# Substitutions in an antibody Fv against a YlxR domain-containing protein

The target was a bacterial YlxR domain-containing protein.

Target sequence (residues written without a prefix): MAKLDHAQTAKKRRPRTCVGCGEESPKRELLRVVRGTDGAVRYDSTGKANGRGAYVCARRQCVEAAKKKKSFSRALKAEVPDDLFDALLERCCEDG

Starting Fv (heavy chain H: and light chain L:, each numbered sequentially): VH: EVTLKESGPALVKPTQTLTLTCTFSGFPLTSETMAIGWIRQPPGKALEWLANIWADDTKFYNPSLKNRLTISKDTSKNQVVLTMTNMDPVDTATYYCARLLSFVFDVWGQGTMVTVSS VL: DIQMTQSPSSLSASVGDRVTITCLASEDISNYLAWYQQKPGKAPKLLIYAASNLQSGVPSRFSGSGSGTDYTLTISSLQPEDFATYYCQQTYNRYRTFGGGTKVEIK

Predicted starting complex, target first:
């Protein structure tokens, strides 16, 4: 009962889409990048930081694709700091 | 000057939990590309990575040991703590902490020898 | 898991020799590779980062090369202080796997 009522009264949530590979709701671990209330773009280790978020699979090929396509700048409408991609790469797993 | 120093017991009995503390100085743990890691080395054997903890509290563990390891930090004390449960004689090793900066372990502690025996 | 295979596991060499140590990754690690030196009873010391970049304070006789899955540490003229064990490490993903080590001994 509570779950159905909650879903009907809540704003419809968009599926989590990897900005690197484009896959919707991938089974792999996702890394969240957020444009915070201060306007700064950073990796969000909690998954719950306030602000507009975008996601990439925790695998190198998706992080590299997001960098090449400038996916985070477009999704977050903000400049992306040079070291963001290094922070994401530090957190990738192998085939995920 | 950047330094790290490991502290903890030299002798642990089988099945006990090992607790090691890494005390670091000369840098704040603040960058998203900076972490403190733990590496061990059994006598005469290869280095084995155990765990990393980043400033934002991201944590990763060696998959073969993940059920036995817990890493945490207290940034107000410049300390990182590793616990390893259910110690066995095969876990006898020198345990190092090291700073991970820009993908690599650039500064290491001197290591602490931990012997696991009855 | 990315597996790192070093070869040889040990070698004997004389002062002045050119020494080459290899590290093979189980998948392309795009130059995310470090080399460390460890003398007996001491902590490891970083020598090379990003496959080919010499860490500050490391003598120029050390060099790193390679790409993809195949990487090499070279000591151009072995010195007495270079008798040690050398480790490669992939820095490509979160798991930071070390190679098995190569012990360089006096002949």

All structures and binding outcomes described here were predicted by computation, and none was measured.

## H:E32->P

H:E32, in CDR-H1, used its backbone to hydrogen-bond to target R91. For the proline variant, predicted binding improved, and this design became the parent sequence.

H:P32 kept the backbone bond and also rested against D83 and A87. The gain may have come from this added packing, from a stiffer loop, or from removing a negative charge near the acidic D83.

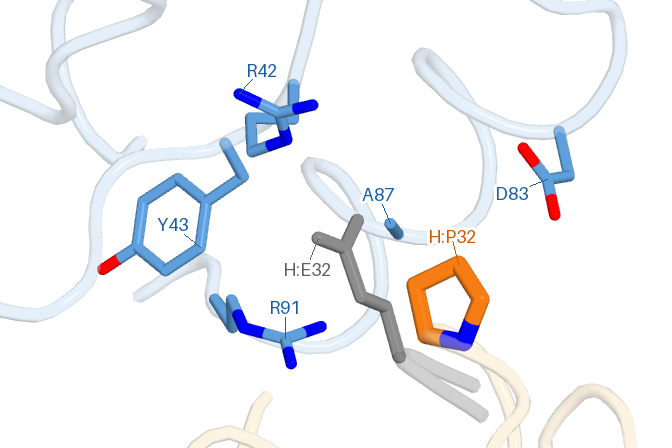
H:E32->P beside target R42, Y43, D83, A87 and R91, with the old side chain in gray, the new one in orange and target residues in blue. Here and below, any dashes link polar atoms that lie close in one sampled model; a bond that most other predictions lack is treated as absent in the text.

## H:D56->S

H:D56, in CDR-H2, formed a salt bridge with R91 and met S45 through packing and a backbone hydrogen bond. The serine design was predicted to be a far weaker binder than the parent sequence and was dropped.

It could not be placed reliably on the target. Serine cannot form a salt bridge, so losing the charge pair with R91 was a likely cause.

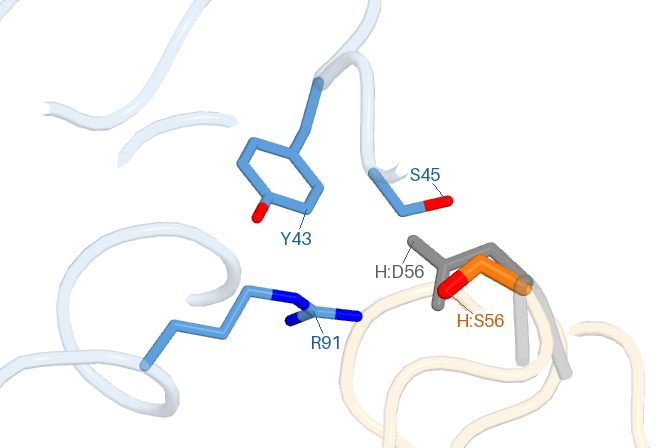
H:D56->S laid onto the parent's pose, with target Y43, S45 and R91.

## L:N93->S

In the parent sequence, L:N93 of CDR-L3 only grazed C92 and E94. Modelling indicated improved binding with serine, and the substitution was carried forward.

L:S93 lay against E94 and hydrogen-bonded to it. Nearby, L:T91 gained a backbone hydrogen bond to R60, and L:R94 gained packing against R91. The smaller side chain may have let the whole loop settle more closely.

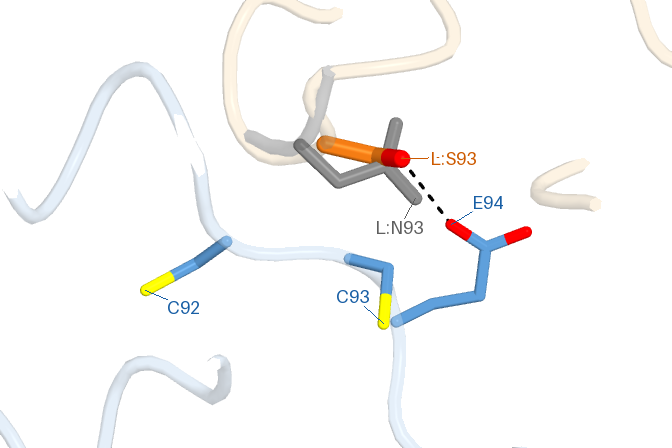
L:N93->S with target C92, C93 and E94.

## H:W54->N/L:Y92->E

H:W54, in CDR-H2, covered E90 and R91, while L:Y92, in CDR-L3, leaned on R60 and made a backbone hydrogen bond to it. For this variant, predicted binding deteriorated sharply, and neither substitution was kept.

No trustworthy binding arrangement emerged. Both changes exchanged an aromatic ring for a smaller polar group, which probably cost packing, but their effects could not be separated.

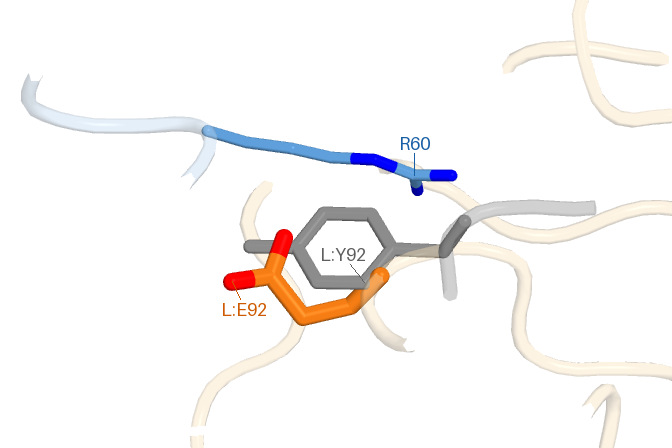
L:Y92->E with target R60.

## H:W54->F/H:T58->E

H:W54 lay over E90 and R91, and its CDR-H2 neighbour H:T58 touched R91 and hydrogen-bonded to it. This design was predicted to bind more strongly than the parent sequence and replaced it.

H:F54 preserved the packing against E90 and R91. H:E58 formed a salt bridge with R91, hydrogen-bonded to Y43 and contacted both Y43 and S45, although H:D56 lost its backbone bond to S45. Another carboxylate beside R91 plausibly helped, but neither substitution was tested alone.

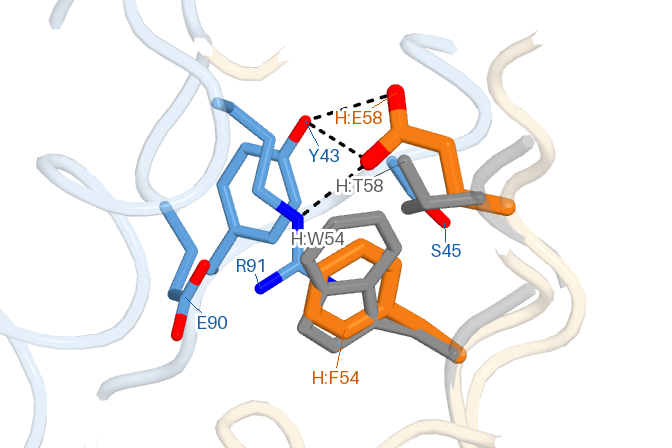
H:W54->F/H:T58->E with target Y43, S45, E90 and R91.

## H:F54->Y

H:F54 rested on the helical residues E90 and R91. Modelling indicated essentially unaltered binding with tyrosine, so the parent sequence kept phenylalanine.

H:Y54 retained the packing and added a hydrogen bond to E90. That bond may have only repaid the cost of drawing polar groups out of water, suggesting that the ring mattered more than the hydroxyl.

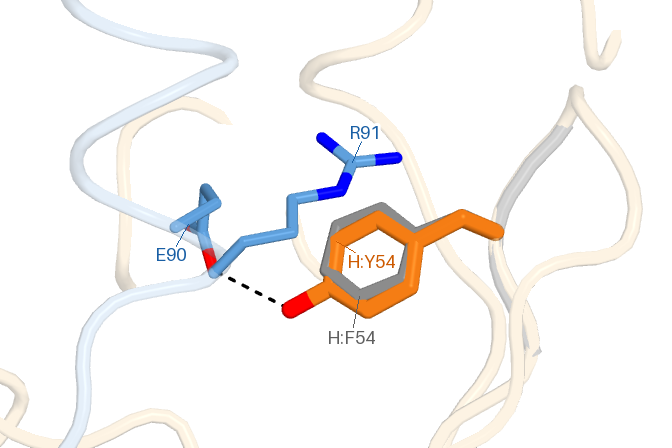
H:F54->Y with target E90 and R91.

## H:E58->D

H:E58 paired its charge with R91, hydrogen-bonded to Y43 and touched Y43 and S45. For the aspartate variant, predicted binding stayed about the same, and glutamate was retained.

H:D58 reproduced these contacts. H:D56 regained its packing and backbone bond with S45, while L:Y32 lost a hydrogen bond to R60. The site appeared to accept an acid of either length.

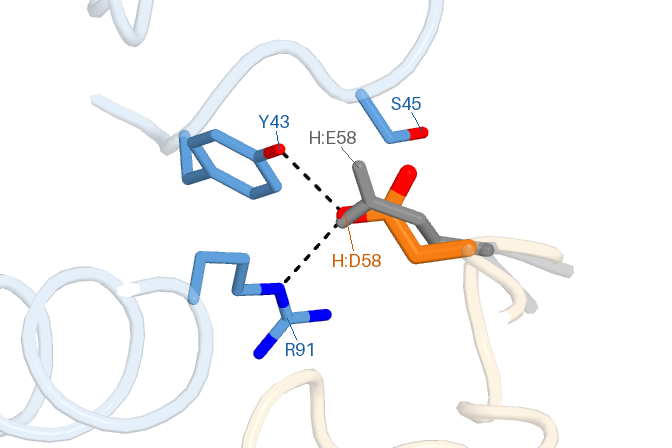
H:E58->D with target Y43, S45 and R91.

## H:F54->D

H:F54 presented its ring to E90 and R91. The aspartate design was predicted to be a much weaker binder than the parent sequence and was discarded.

Its position on the target was uncertain. Although aspartate might have paired with R91, it removed the aromatic surface and would have brought a negative charge close to E90, both probably unfavourable.

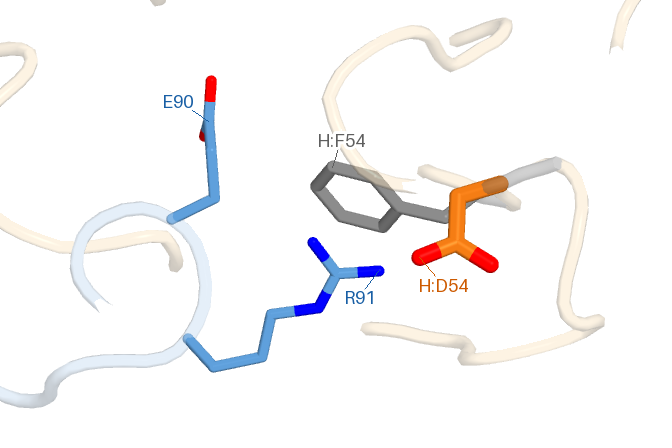
H:F54->D laid onto the parent's pose, with target E90 and R91.

## H:T33->D/L:R96->Q

H:T33, in CDR-H1, sat against D86 and A87, and L:R96, in CDR-L3, formed a salt bridge with E90. Modelling indicated severely impaired binding, and the parent sequence stood.

No dependable complex was obtained. Both substitutions made the binder more negative opposite an acidic helix, so repulsion from D86, loss of the bridge to E90, or both could have been responsible.

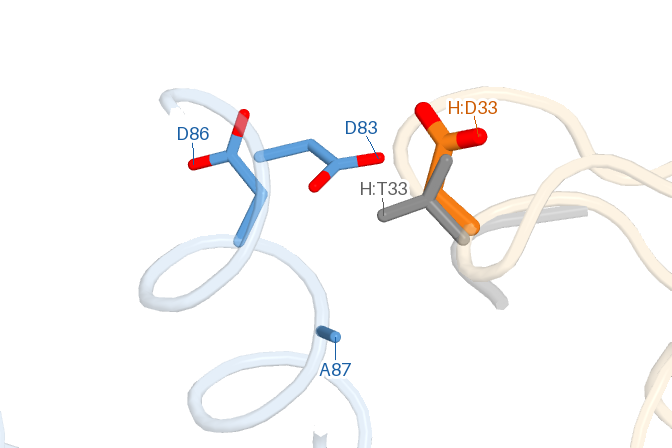
H:T33->D laid onto the parent's pose, with target D83, D86 and A87.

## H:F54->L/H:L100->F

H:F54 spanned E90 and R91, whereas H:L100, in CDR-H3, only brushed E90. For this variant, predicted binding deteriorated greatly, and the pair was rejected.

H:L54 and H:F100 both packed against E90, but H:L54 did not reach R91. H:E58 gained packing against R91, while H:F103 lost its backbone bond to E90 and L:Y92 its packing against D95. A ring at H:100 apparently could not replace the one at H:54, and its bulk may itself have disturbed CDR-H3.

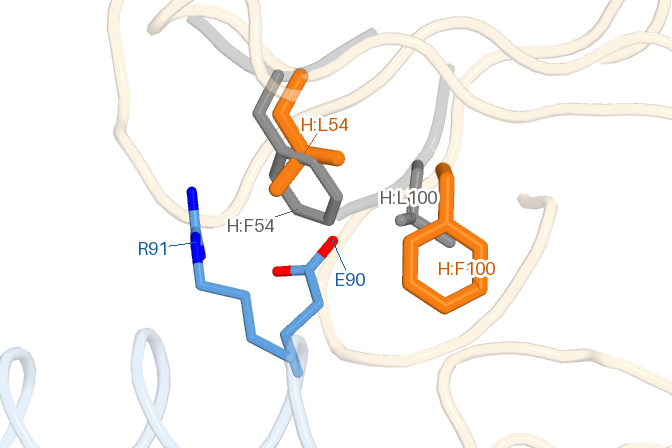
H:F54->L/H:L100->F with target E90 and R91.

## H:F60->L

H:F60, in CDR-H2, lay against R91. The leucine design was predicted to bind more weakly than the parent sequence and was not adopted.

H:L60 lost the contact with R91 and only skimmed E90. A flat aromatic ring probably fitted along the arginine better than a shorter, branched side chain did.

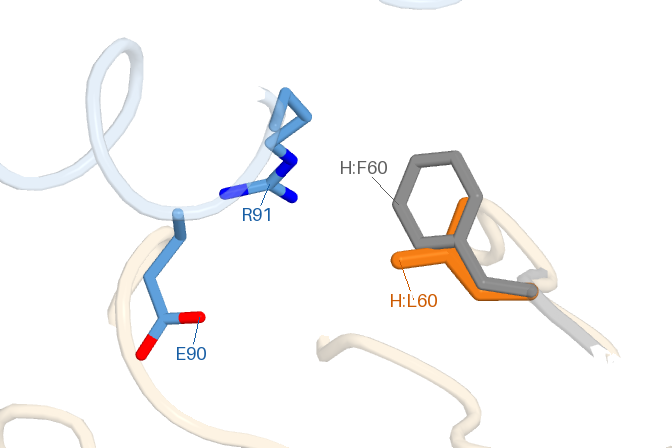
H:F60->L with target E90 and R91.

## H:E58->T/L:Y95->S

H:E58 engaged Y43 and S45 and formed a salt bridge with R91, while L:Y95, in CDR-L3, had only marginal contact with C93 and E94. Modelling indicated greatly impaired binding, and the parent sequence was retained.

H:T58 scarcely reached Y43, S45 or R91, L:S95 just grazed E94, and L:R94 lost its packing against C93. The result was consistent with a useful acid at H:58, although removing the tyrosine may also have unsettled CDR-L3.

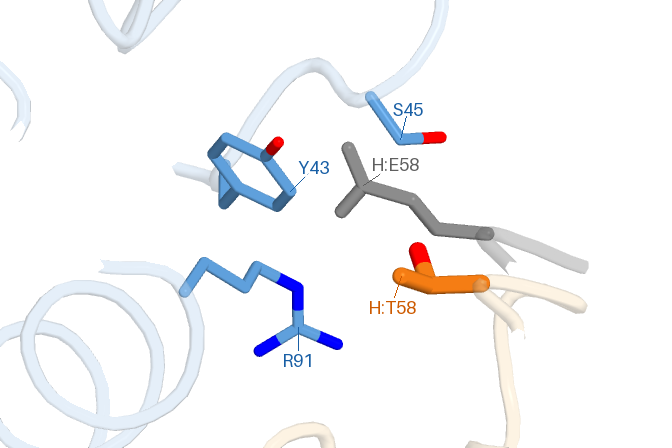
H:E58->T with target Y43, S45 and R91.

## L:Y32->W

L:Y32, in CDR-L1, leaned on R60 and hydrogen-bonded to it. For the tryptophan variant, predicted binding was about unchanged, and tyrosine stayed.

L:W32 gave up the hydrogen bond but packed against L89 as well as R60. The added hydrophobic contact may have offset the lost bond.

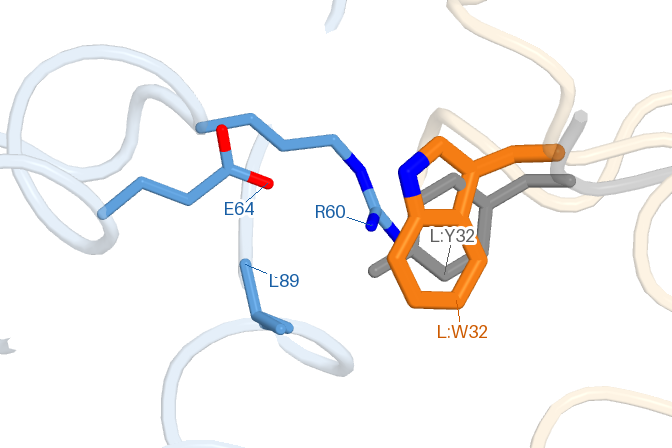
L:Y32->W with target R60, E64 and L89.

## H:D56->K

In this parent sequence, H:D56 hydrogen-bonded to S45 and held its salt bridge with R91. The lysine design was predicted to be a far weaker binder and was set aside.

Modelling settled on no convincing orientation, and lysine would be expected to repel R91. Because neutral serine had also fared badly, losing the carboxylate was probably damaging in itself.

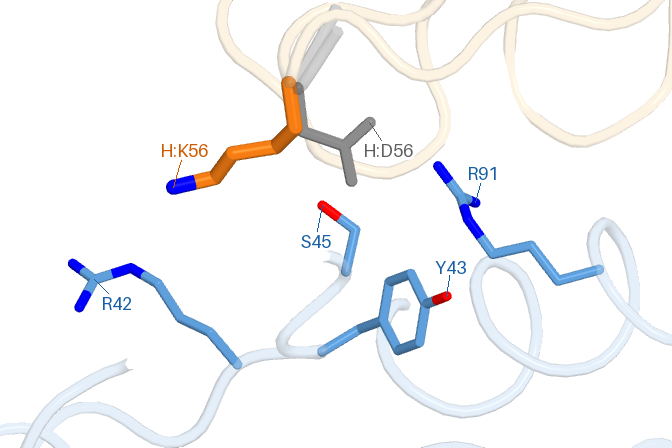
H:D56->K with target R42, Y43, S45 and R91.

## H:L100->M/L:R96->H

H:L100 made only glancing contact with E90, the salt-bridge partner of L:R96. Modelling indicated impaired binding, and neither substitution was carried forward.

H:M100 remained at the fringe of E90, and L:H96 made no consistent contact with the target. H:S102 gained a backbone bond to E90, L:S93 and L:Y95 replaced L:R94 against C93, and H:P32 lost its packing against A87. Histidine is shorter than arginine and mostly neutral, so the missing salt bridge was the likelier cause, though it was not isolated.

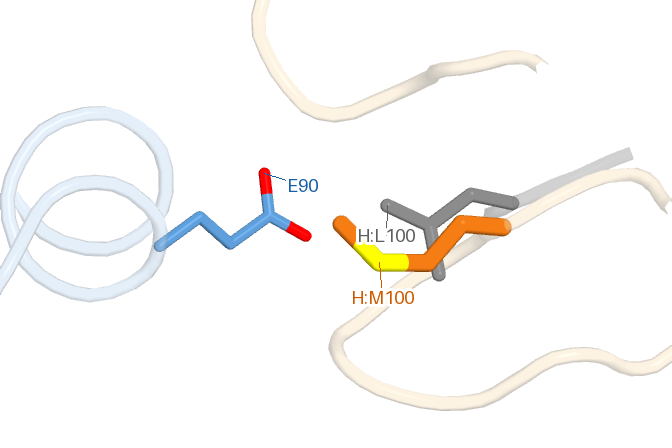
H:L100->M with target E90.

## L:S30->D

L:S30, in CDR-L1, had no lasting contact with the target. For the aspartate variant, predicted binding remained much the same, and serine was kept.

L:D30 did not engage the target either, so the new charge probably lay too far away to matter.

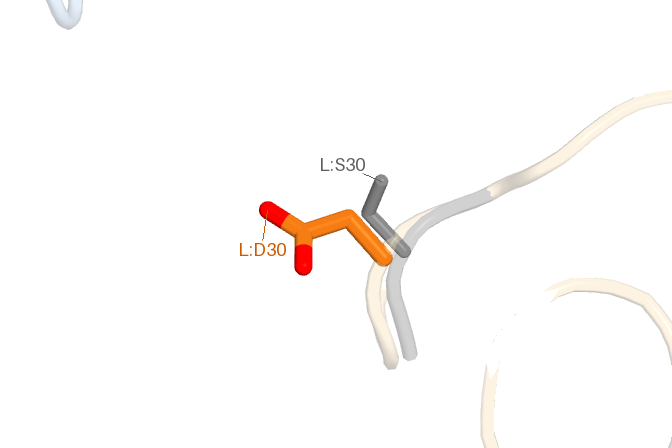
L:S30->D, with no target residue close enough to be drawn.

## H:E32->P/H:W54->F/H:T58->E/L:N93->S

The best design overall carried these substitutions. It was predicted to bind far better than the starting Fv, and its interface was modelled with confidence.

Final sequence: VH: EVTLKESGPALVKPTQTLTLTCTFSGFPLTSPTMAIGWIRQPPGKALEWLANIFADDEKFYNPSLKNRLTISKDTSKNQVVLTMTNMDPVDTATYYCARLLSFVFDVWGQGTMVTVSS VL: DIQMTQSPSSLSASVGDRVTITCLASEDISNYLAWYQQKPGKAPKLLIYAASNLQSGVPSRFSGSGSGTDYTLTISSLQPEDFATYYCQQTYSRYRTFGGGTKVEIK

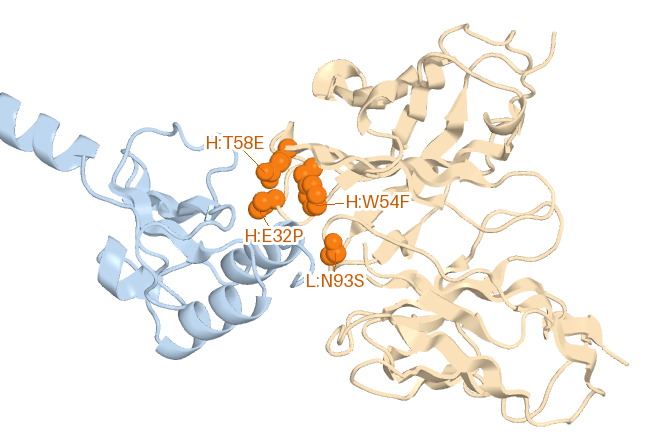
The final complex, with the target in pale blue, the binder in pale orange and the side chains that differ from the start as orange spheres.

## What the predictions favoured

The predictions favoured a binder that met the adjacent target residues E90 and R91 with opposite charges and aromatic rings. Around R91, this meant aspartate at H:56, either acid at H:58, phenylalanine or tyrosine at H:54, and phenylalanine at H:60. E90 was served by arginine at L:96 and by H:F103, which was never varied.

Beyond this core, proline suited H:32 beside the target helix, and serine suited L:93 beside E94. Aromatic residues at L:32 and L:92 lay against R60, with tyrosine or tryptophan accepted at L:32.

The clearest changes to avoid were removing or reversing the charge at H:56 and replacing the rings at H:54 or H:60 with non-aromatic side chains. Losing L:R96, L:Y92, L:Y95 or the acid at H:58, adding an acid at H:33, and altering H:L100 also looked unfavourable, though each was seen only alongside another substitution.